# A nanobody against a helical DUF2524 protein

The target is a DUF2524 domain-containing protein from Bacillaceae, and the binder is a nanobody.

Target sequence: MATRQSVENCLQQCEEVLRIASDEYTQGAKQEHYNDESYIEAQGLLQTAANEIETLVASGNLQQREQLKLMRNQIQQMQHNMIVLNR

Starting nanobody: QVQLVESGGGSVQAGGSLRLSCAASGRNLGLYDMAWFRQAPGKERENVAVILGLSRSIYYAESVKGRFTISRDNAKNTVYLQMNSLKPEDTAVYYCAAGLGDPLYYREPEQYSYWGQGTQVTVSS

Here is the predicted structure of the unmutated complex.
Amino acid sequence: MATRQSVENCLQQCEEVLRIASDEYTQGAKQEHYNDESYIEAQGLLQTAANEIETLVASGNLQQREQLKLMRNQIQQMQHNMIVLNR
Amino acid sequence: QVQLVESGGGSVQAGGSLRLSCAASGRNLGLYDMAWFRQAPGKERENVAVILGLSRSIYYAESVKGRFTISRDNAKNTVYLQMNSLKPEDTAVYYCAAGLGDPLYYREPEQYSYWGQGTQVTVSS
Repeated sequence: MATRQSVENCLQQCEEVLRIASDEYTQGAKQEHYNDESYIEAQGLLQTAANEIETLVASGNLQQREQLKLMRNQIQQMQHNMIVLNR
Repeated sequence: QVQLVESGGGSVQAGGSLRLSCAASGRNLGLYDMAWFRQAPGKERENVAVILGLSRSIYYAESVKGRFTISRDNAKNTVYLQMNSLKPEDTAVYYCAAGLGDPLYYREPEQYSYWGQGTQVTVSS
């Protein structure tokens, strides 16, 4: 069951995940293959965020689900961007 | 590179308490899932407790609920396991683990990329 605190924690930490991933995406686009380890870590953080959001959405109330779905869209868009760049 | 170092293990009589620490270095693991596992001789490694990095949700094995408490101090990059009311069945090597995975599978060792070398806990009757 999703708690208010778990959802708040998840949303707050997902913002940090997005910041980290955005920084890695920008560096990857600029430097081509720079620091592959941290790029892969950022992709892992995004996937963990996506997985935790799905767990919380399944048991959240209407307000919680709306917030989580908006975050999910941002996470999924960043995942897409990082996959396309890394090709 | 990431290292996890457990400490606080030892021998104690049944009913006693121990506090394990897991200090991480090489990377801030504040967003990582952190877990404790244990392995008794002749048995498979089993999950004891988990604290998720994003939601901060906490899970315990049924055998330790109410007796063990996991916590983390992100400022110190450290995870703790407070073990109270210890039983001989808790005797095992305890491992700290860190990973980025699917919270539905938090019990599975494969979800964790970094492992400590383990600390022995022995509970005598």

The site spans two helical stretches of the target, S6 to I20 and E37 to L56, and mixes glutamates with small polar and hydrophobic residues. Numbering is sequential along each chain and follows no antibody scheme. All structures and outcomes here are computed predictions, and none is measured. Each trial makes one or more swaps in the running best, which begins as the starting nanobody.

## CDR2 and CDR3 against the helices

Problem 1. Would you expect L54Y to loosen the binder's hold on the target?

Solution. Yes, the predicted hold is far looser. L54, in CDR2, sits between the helices against target Q13, T48, A49 and E52. With tyrosine, no reliable complex emerges. This largely nonpolar pocket may have no place for the hydroxyl at the ring's tip.

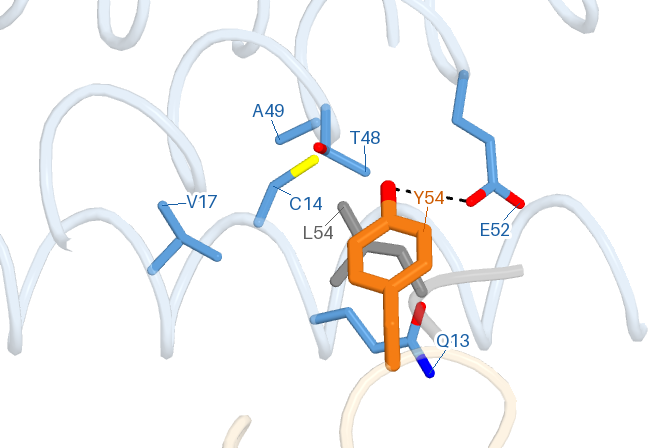
L54Y beside target Q13, T48, A49 and E52, with the old side chain gray, the new one orange and target residues blue. Each close-up shows one of several predicted models, with close polar atoms joined by dashes; some don't hold up in repeat predictions, and the text doesn't count them.

Problem 2. Would L54F, L100Q and D102E together help or hurt the interaction?

Solution. They are predicted to hurt badly, leaving the binding position uncertain. Besides changing the pocket residue, they alter CDR3, where L100 rests on target G44 and L45, and D102 on target N51. Polar glutamine may suit the G44 patch poorly, but no swap can be singled out.

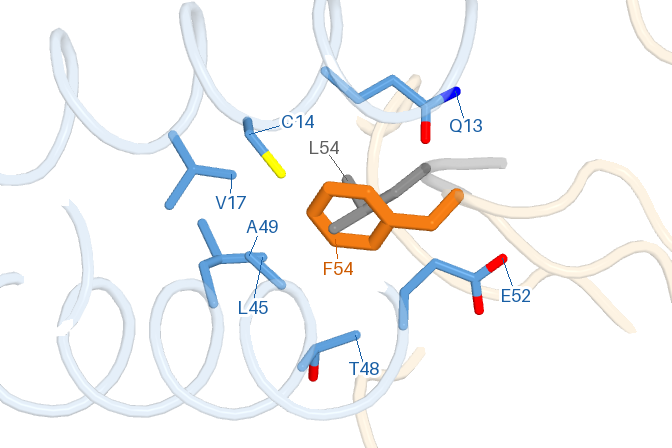
L54F among target Q13, V17, T48, A49 and E52.

Problem 3. Should I prioritize L104K when choosing binders to make?

Solution. Yes, predicted binding rises, and K104 joins the running best. Both leucine and lysine at this CDR3 position only graze target T55, so the contacts do not explain the gain. A positive charge may simply suit an acidic target.

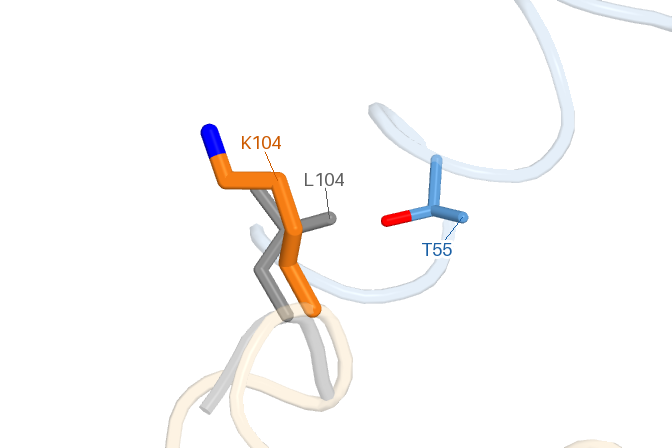
L104K near target T55.

Problem 4. Do G53Y and L100S weaken or strengthen the grip?

Solution. They weaken the predicted grip greatly, and no dependable pose remains. G53, in CDR2, lies just within reach of target Q13, where a ring could crowd the loop. Serine offers little to replace L100's packing on target G44 and L45. Either swap could be responsible.

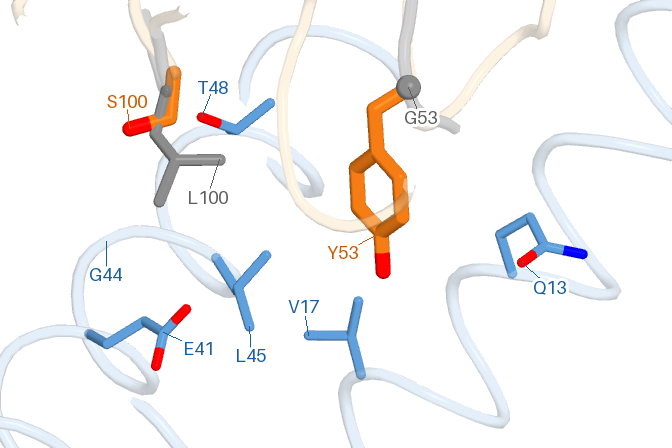
L100S and G53Y laid onto the earlier pose, near target Q13, G44, L45 and T48.

Problem 5. Would you expect L100E to loosen the hold?

Solution. Yes, the modelled hold is much looser, with no settled placement. This lone swap shows that position 100 matters. It probably replaces a greasy contact on target G44 and L45 with a charge that is costly to bury and lies near target E41.

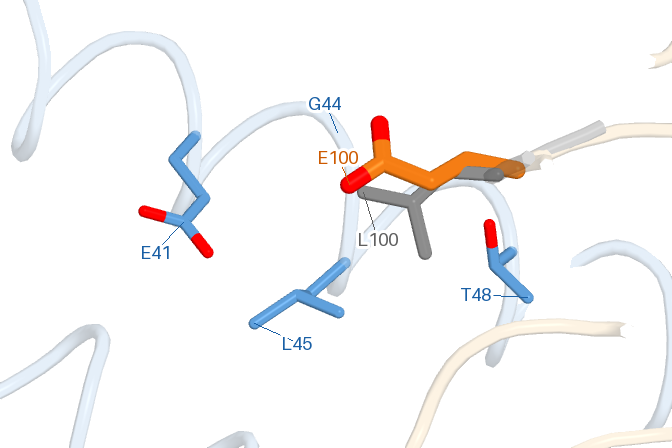
L100E beside target E41, G44, L45 and T48.

Problem 6. Would L52G and G53K help or hurt?

Solution. They hurt greatly in the prediction, which yields no trustworthy complex. Binder L52 loses the side chain that leans on target E52, while G53 gains a long one. Moving the glycine may also reshape the loop that presents L54.

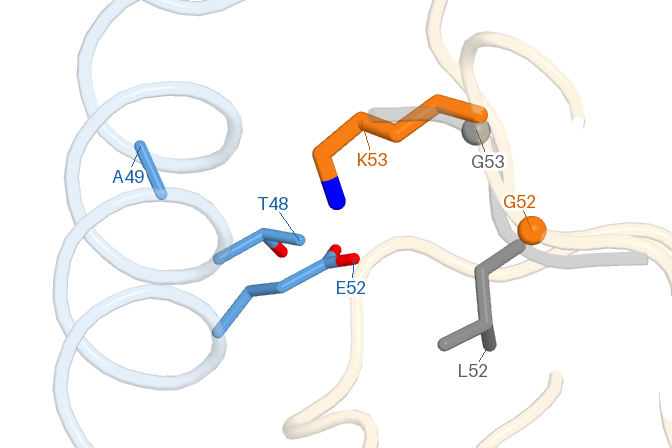
G53K and L52G laid onto the earlier pose, near target T48, A49 and E52.

## CDR1, the glutamates and the neighbouring loops

Problem 7. Should I prioritize N28R, G30R and R56G together?

Solution. There is no particular reason to, as predicted binding is about the same. In CDR1, N28 only brushes target E41 and G30 has no steady partner. R28 now forms salt bridges with target E24 and E41 and packs on I20, while R30 pairs with target E16.

However, binder R27 loses its bridge to target E37, R27 and Y32 stop packing on E41, and G56 gives up R56's contact with N9. Gains and losses seem to cancel, and none of the swaps is kept.

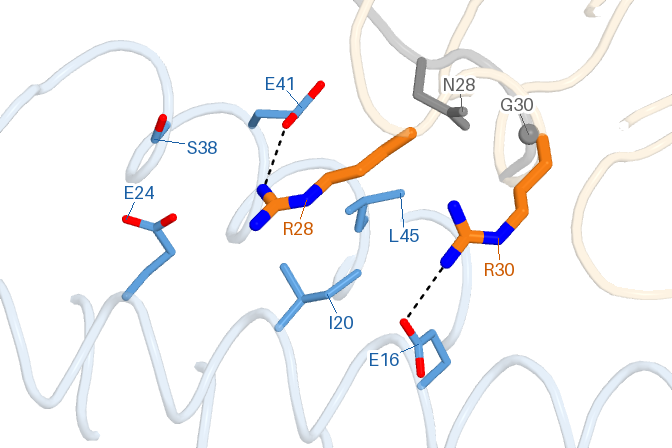
N28R and G30R near target E16, I20, E24 and E41.

Problem 8. Do G30R and D33T weaken or strengthen the grip?

Solution. They strengthen the predicted grip, and both are carried forward. R30 again bridges to target E16. D33 holds a negative charge close to target E52, whereas neutral T33 only skims it. Binder L54 gains a backbone hydrogen bond to E52, while G101 loses one to target T48. Added attraction and relieved repulsion are both plausible causes.

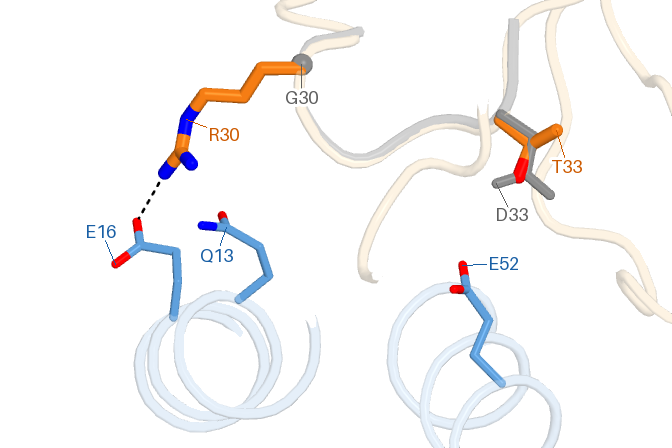
G30R and D33T with target Q13, E16 and E52.

Problem 9. Would you expect R27K, S55H and P103Y to loosen the hold?

Solution. Yes, the predicted hold is far looser, and the binder finds no clear position. Lysine keeps the charge with which R27 meets target E41. Histidine replaces a small serine that nestles against target S6 and hydrogen-bonds to N9 and E52. Tyrosine replaces a rigid proline resting on target N51 and E52. The two rings are the likelier causes, though neither is isolated.

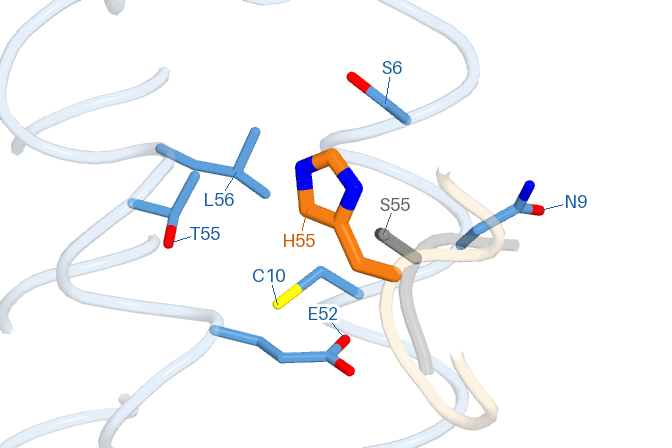
S55H among target S6, N9, C10, E52 and L56.

Problem 10. Would R27K, T33V and L54F help or hurt?

Solution. Neither, really: predicted binding holds about level, and the running best stands. K27 keeps the salt bridge to target E41, and V33 loses the faint touch on E52. F54 retains leucine's partners and also reaches target C10, C14 and V17, though binder S57 loses its hydrogen bond to S6.

The pocket can therefore take a ring, at least in this setting. That suggests tyrosine's hydroxyl, more than its bulk, is the trouble in trial 1.

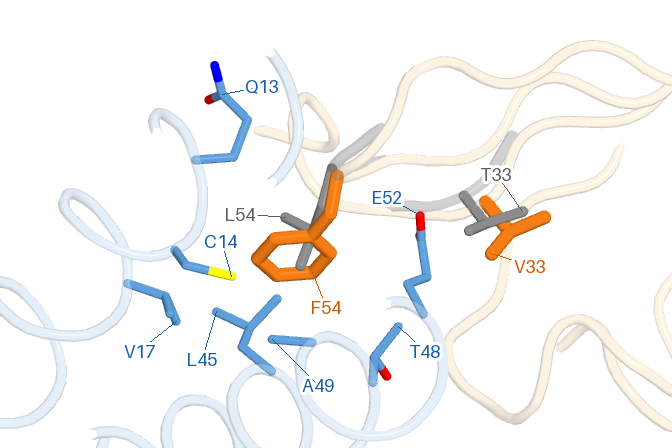
L54F and T33V near target Q13, C14, V17, T48 and E52.

## The G44 patch and the rim near S6

Problem 11. Should I prioritize T33I, L100F and D102T?

Solution. No, predicted binding falls sharply. I33 now packs on target T48, F100 extends to E41 while still covering G44 and L45, and T102 stays on N51. Yet the backbone bond from position 100 to T48 disappears, as do L54's packing on T48 and S57's bond to S6. The larger side chains may shift how the loops sit, so extra packing need not mean a better fit.

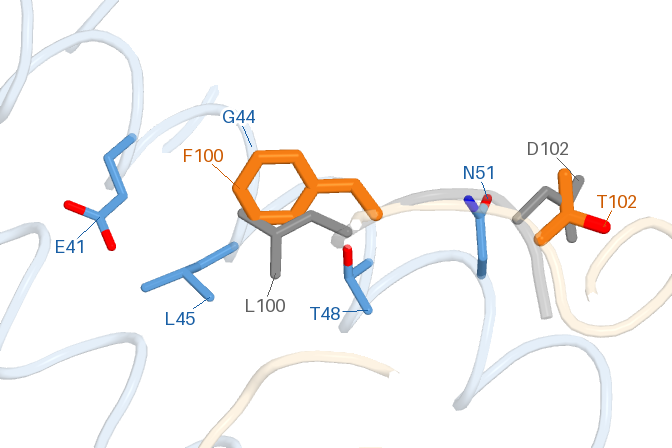
L100F and D102T near target E41, G44, L45, T48 and N51.

Problem 12. Does S57A weaken or strengthen the grip?

Solution. Neither, as the computed grip is essentially unchanged, and the swap is not kept. Alanine drops this CDR2 serine's hydrogen bond to target S6 and makes no lasting contact. The bond seems worth little, perhaps because water can replace it.

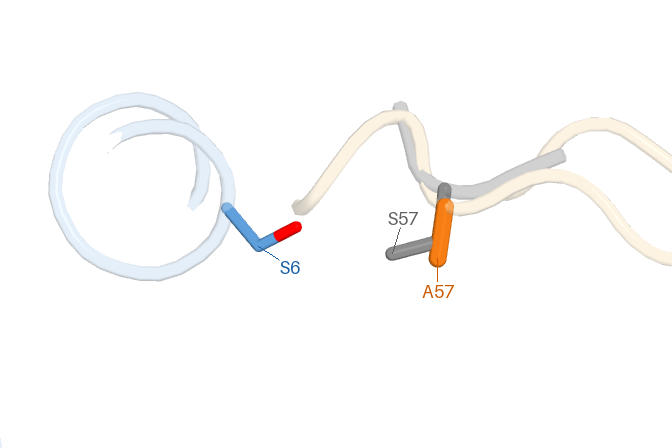
S57A beside target S6.

Problem 13. Would you expect L31K and D102Q to loosen the hold?

Solution. Yes, the predicted hold loosens greatly. L31, in CDR1, spans the helices by packing on target Q13 and L45. K31 leaves L45, bonds to Q13, lies along V17 and I20, and bridges to E16. Q102 keeps only a slight touch on target N51, and S57's bond to S6 goes. The new salt bridge apparently cannot repay the lost packing.

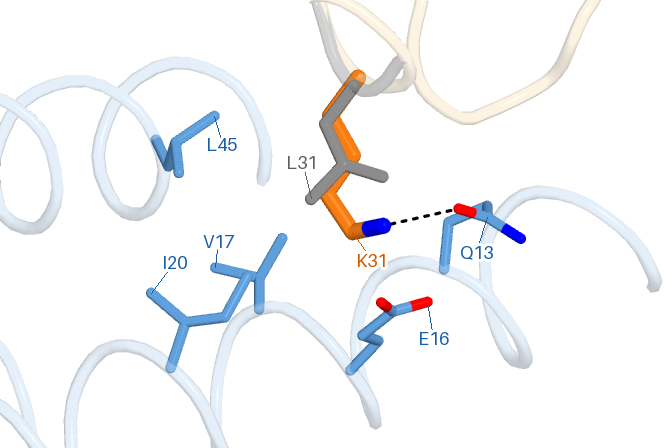
L31K among target Q13, E16, V17, I20 and L45.

Problem 14. Would G53T, S55Y and L100H help or hurt?

Solution. They are predicted to hurt severely, with no credible docking. Threonine adds a branch close to target Q13 and E52, tyrosine crowds serine's niche by S6 and N9, and histidine brings polarity to G44 and L45. Any of these could account for the result.

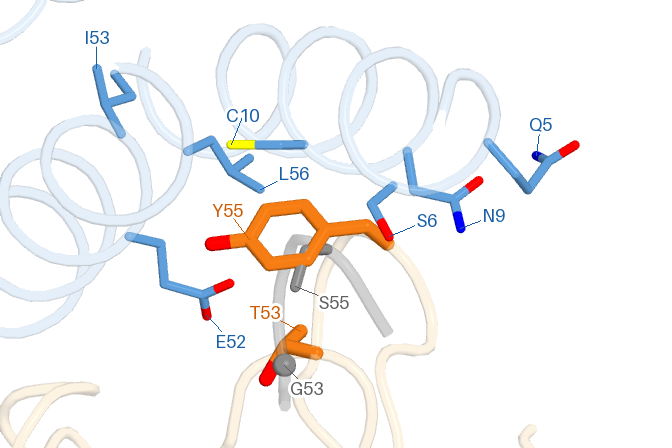
S55Y and G53T laid onto the earlier pose, near target S6, N9, C10 and E52.

Problem 15. Should I prioritize L31I, S57R and L100P?

Solution. No, modelled binding drops steeply. I31 keeps target L45 but trades Q13 for E16, and R57 rests on S6 in place of serine's hydrogen bond. P100 keeps L45 and the backbone bond to T48 but leaves G44. Binder R27, L54 and D102 also lose packing, which suggests that leucine's shape matters as well as its hydrophobicity.

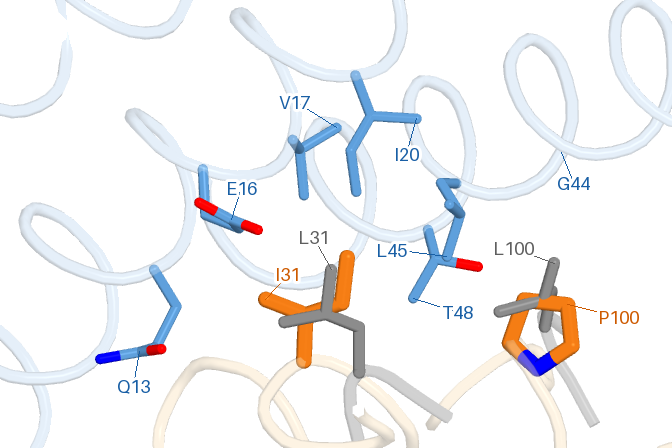
L31I and L100P near target Q13, E16, G44, L45 and T48.

## CDR2 between the helices, and its surroundings

Problem 16. Does L54N weaken or strengthen the grip?

Solution. It weakens the predicted grip drastically, and the pose becomes unreliable. Asparagine is close to leucine in size, but puts an amide into the pocket by target Q13, T48 and A49. As with tyrosine, a buried polar group is the likely cost.

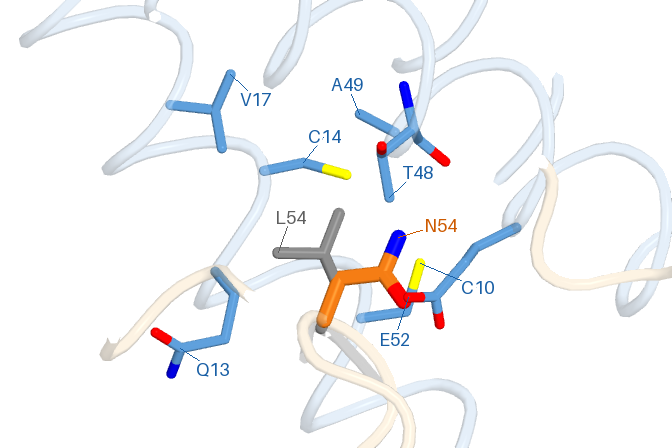
L54N laid onto the earlier pose, among target Q13, V17, T48, A49 and E52.

Problem 17. Would you expect S57I, Y106R and P109E to loosen the hold?

Solution. No, the predicted hold tightens, and all three enter the running best. I57 packs on target S6 in place of serine's dispensable hydrogen bond. Positions 106 and 109, in CDR3, make no steady target contact before or after. Binder L100 now packs on target T48, and G101 takes over the backbone bond to it. The gain could come from isoleucine, from a resettled CDR3, or from both.

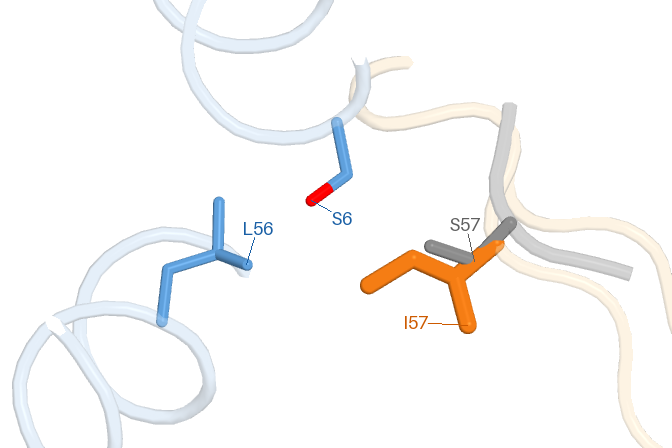
S57I near target S6 and L56.

Problem 18. Would S55K and Y59G help or hurt?

Solution. They hurt heavily in the prediction, leaving no convincing pose, and are dropped. Lysine could in principle pair with target E52, but may be too long for serine's niche by S6 and N9. Y59 only grazes target T55, though losing its ring could unsettle CDR2.

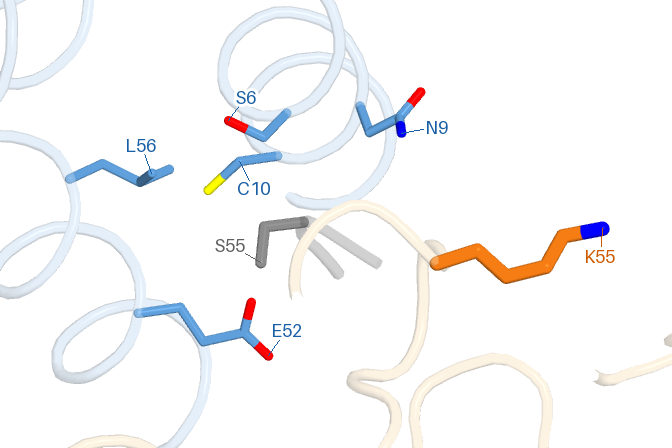
S55K laid onto the earlier pose, among target S6, N9, E52 and L56.

## What this target wants

The best design is the one from trial 17, carrying G30R, D33T, S57I, L104K, Y106R and P109E. Its interface is modelled with confidence, and it is predicted to bind far better than the start.

Final nanobody: QVQLVESGGGSVQAGGSLRLSCAASGRNLRLYTMAWFRQAPGKERENVAVILGLSRIIYYAESVKGRFTISRDNAKNTVYLQMNSLKPEDTAVYYCAAGLGDPKYRREEEQYSYWGQGTQVTVSS

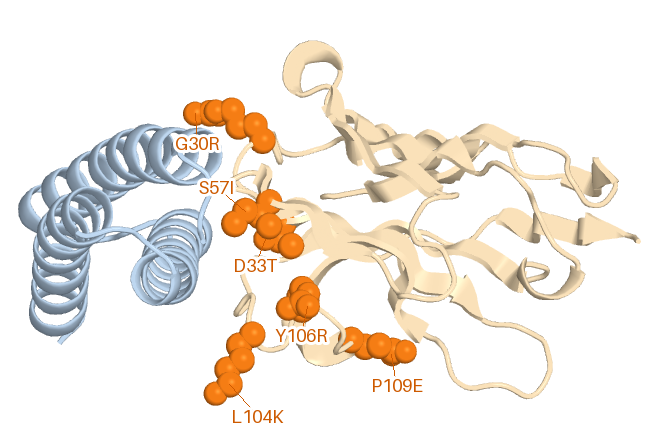
The final complex, with the target pale blue, the binder pale orange and side chains that differ from the start as orange spheres.

The predictions favor a hydrophobic centre. Binder position 54 needs a nonpolar side chain between the helices: leucine serves, and phenylalanine can be tolerated. Leucine is also favored at 100, over target G44, L45 and T48, and at 31, across Q13 and L45. Avoid polar or charged groups at these positions.

Around that centre, the predictions favor keeping G53 and S55 small and retaining L52, D102 and P103, although these are only ever changed alongside other positions.

Toward the edges, they favor positive residues at 27 and 30 facing target E41 and E16, a neutral residue at 33 near E52, and lysine at 104. Position 57 needs no hydrogen bond and accommodates isoleucine. Avoid adding salt bridges or bulk at the expense of the central packing.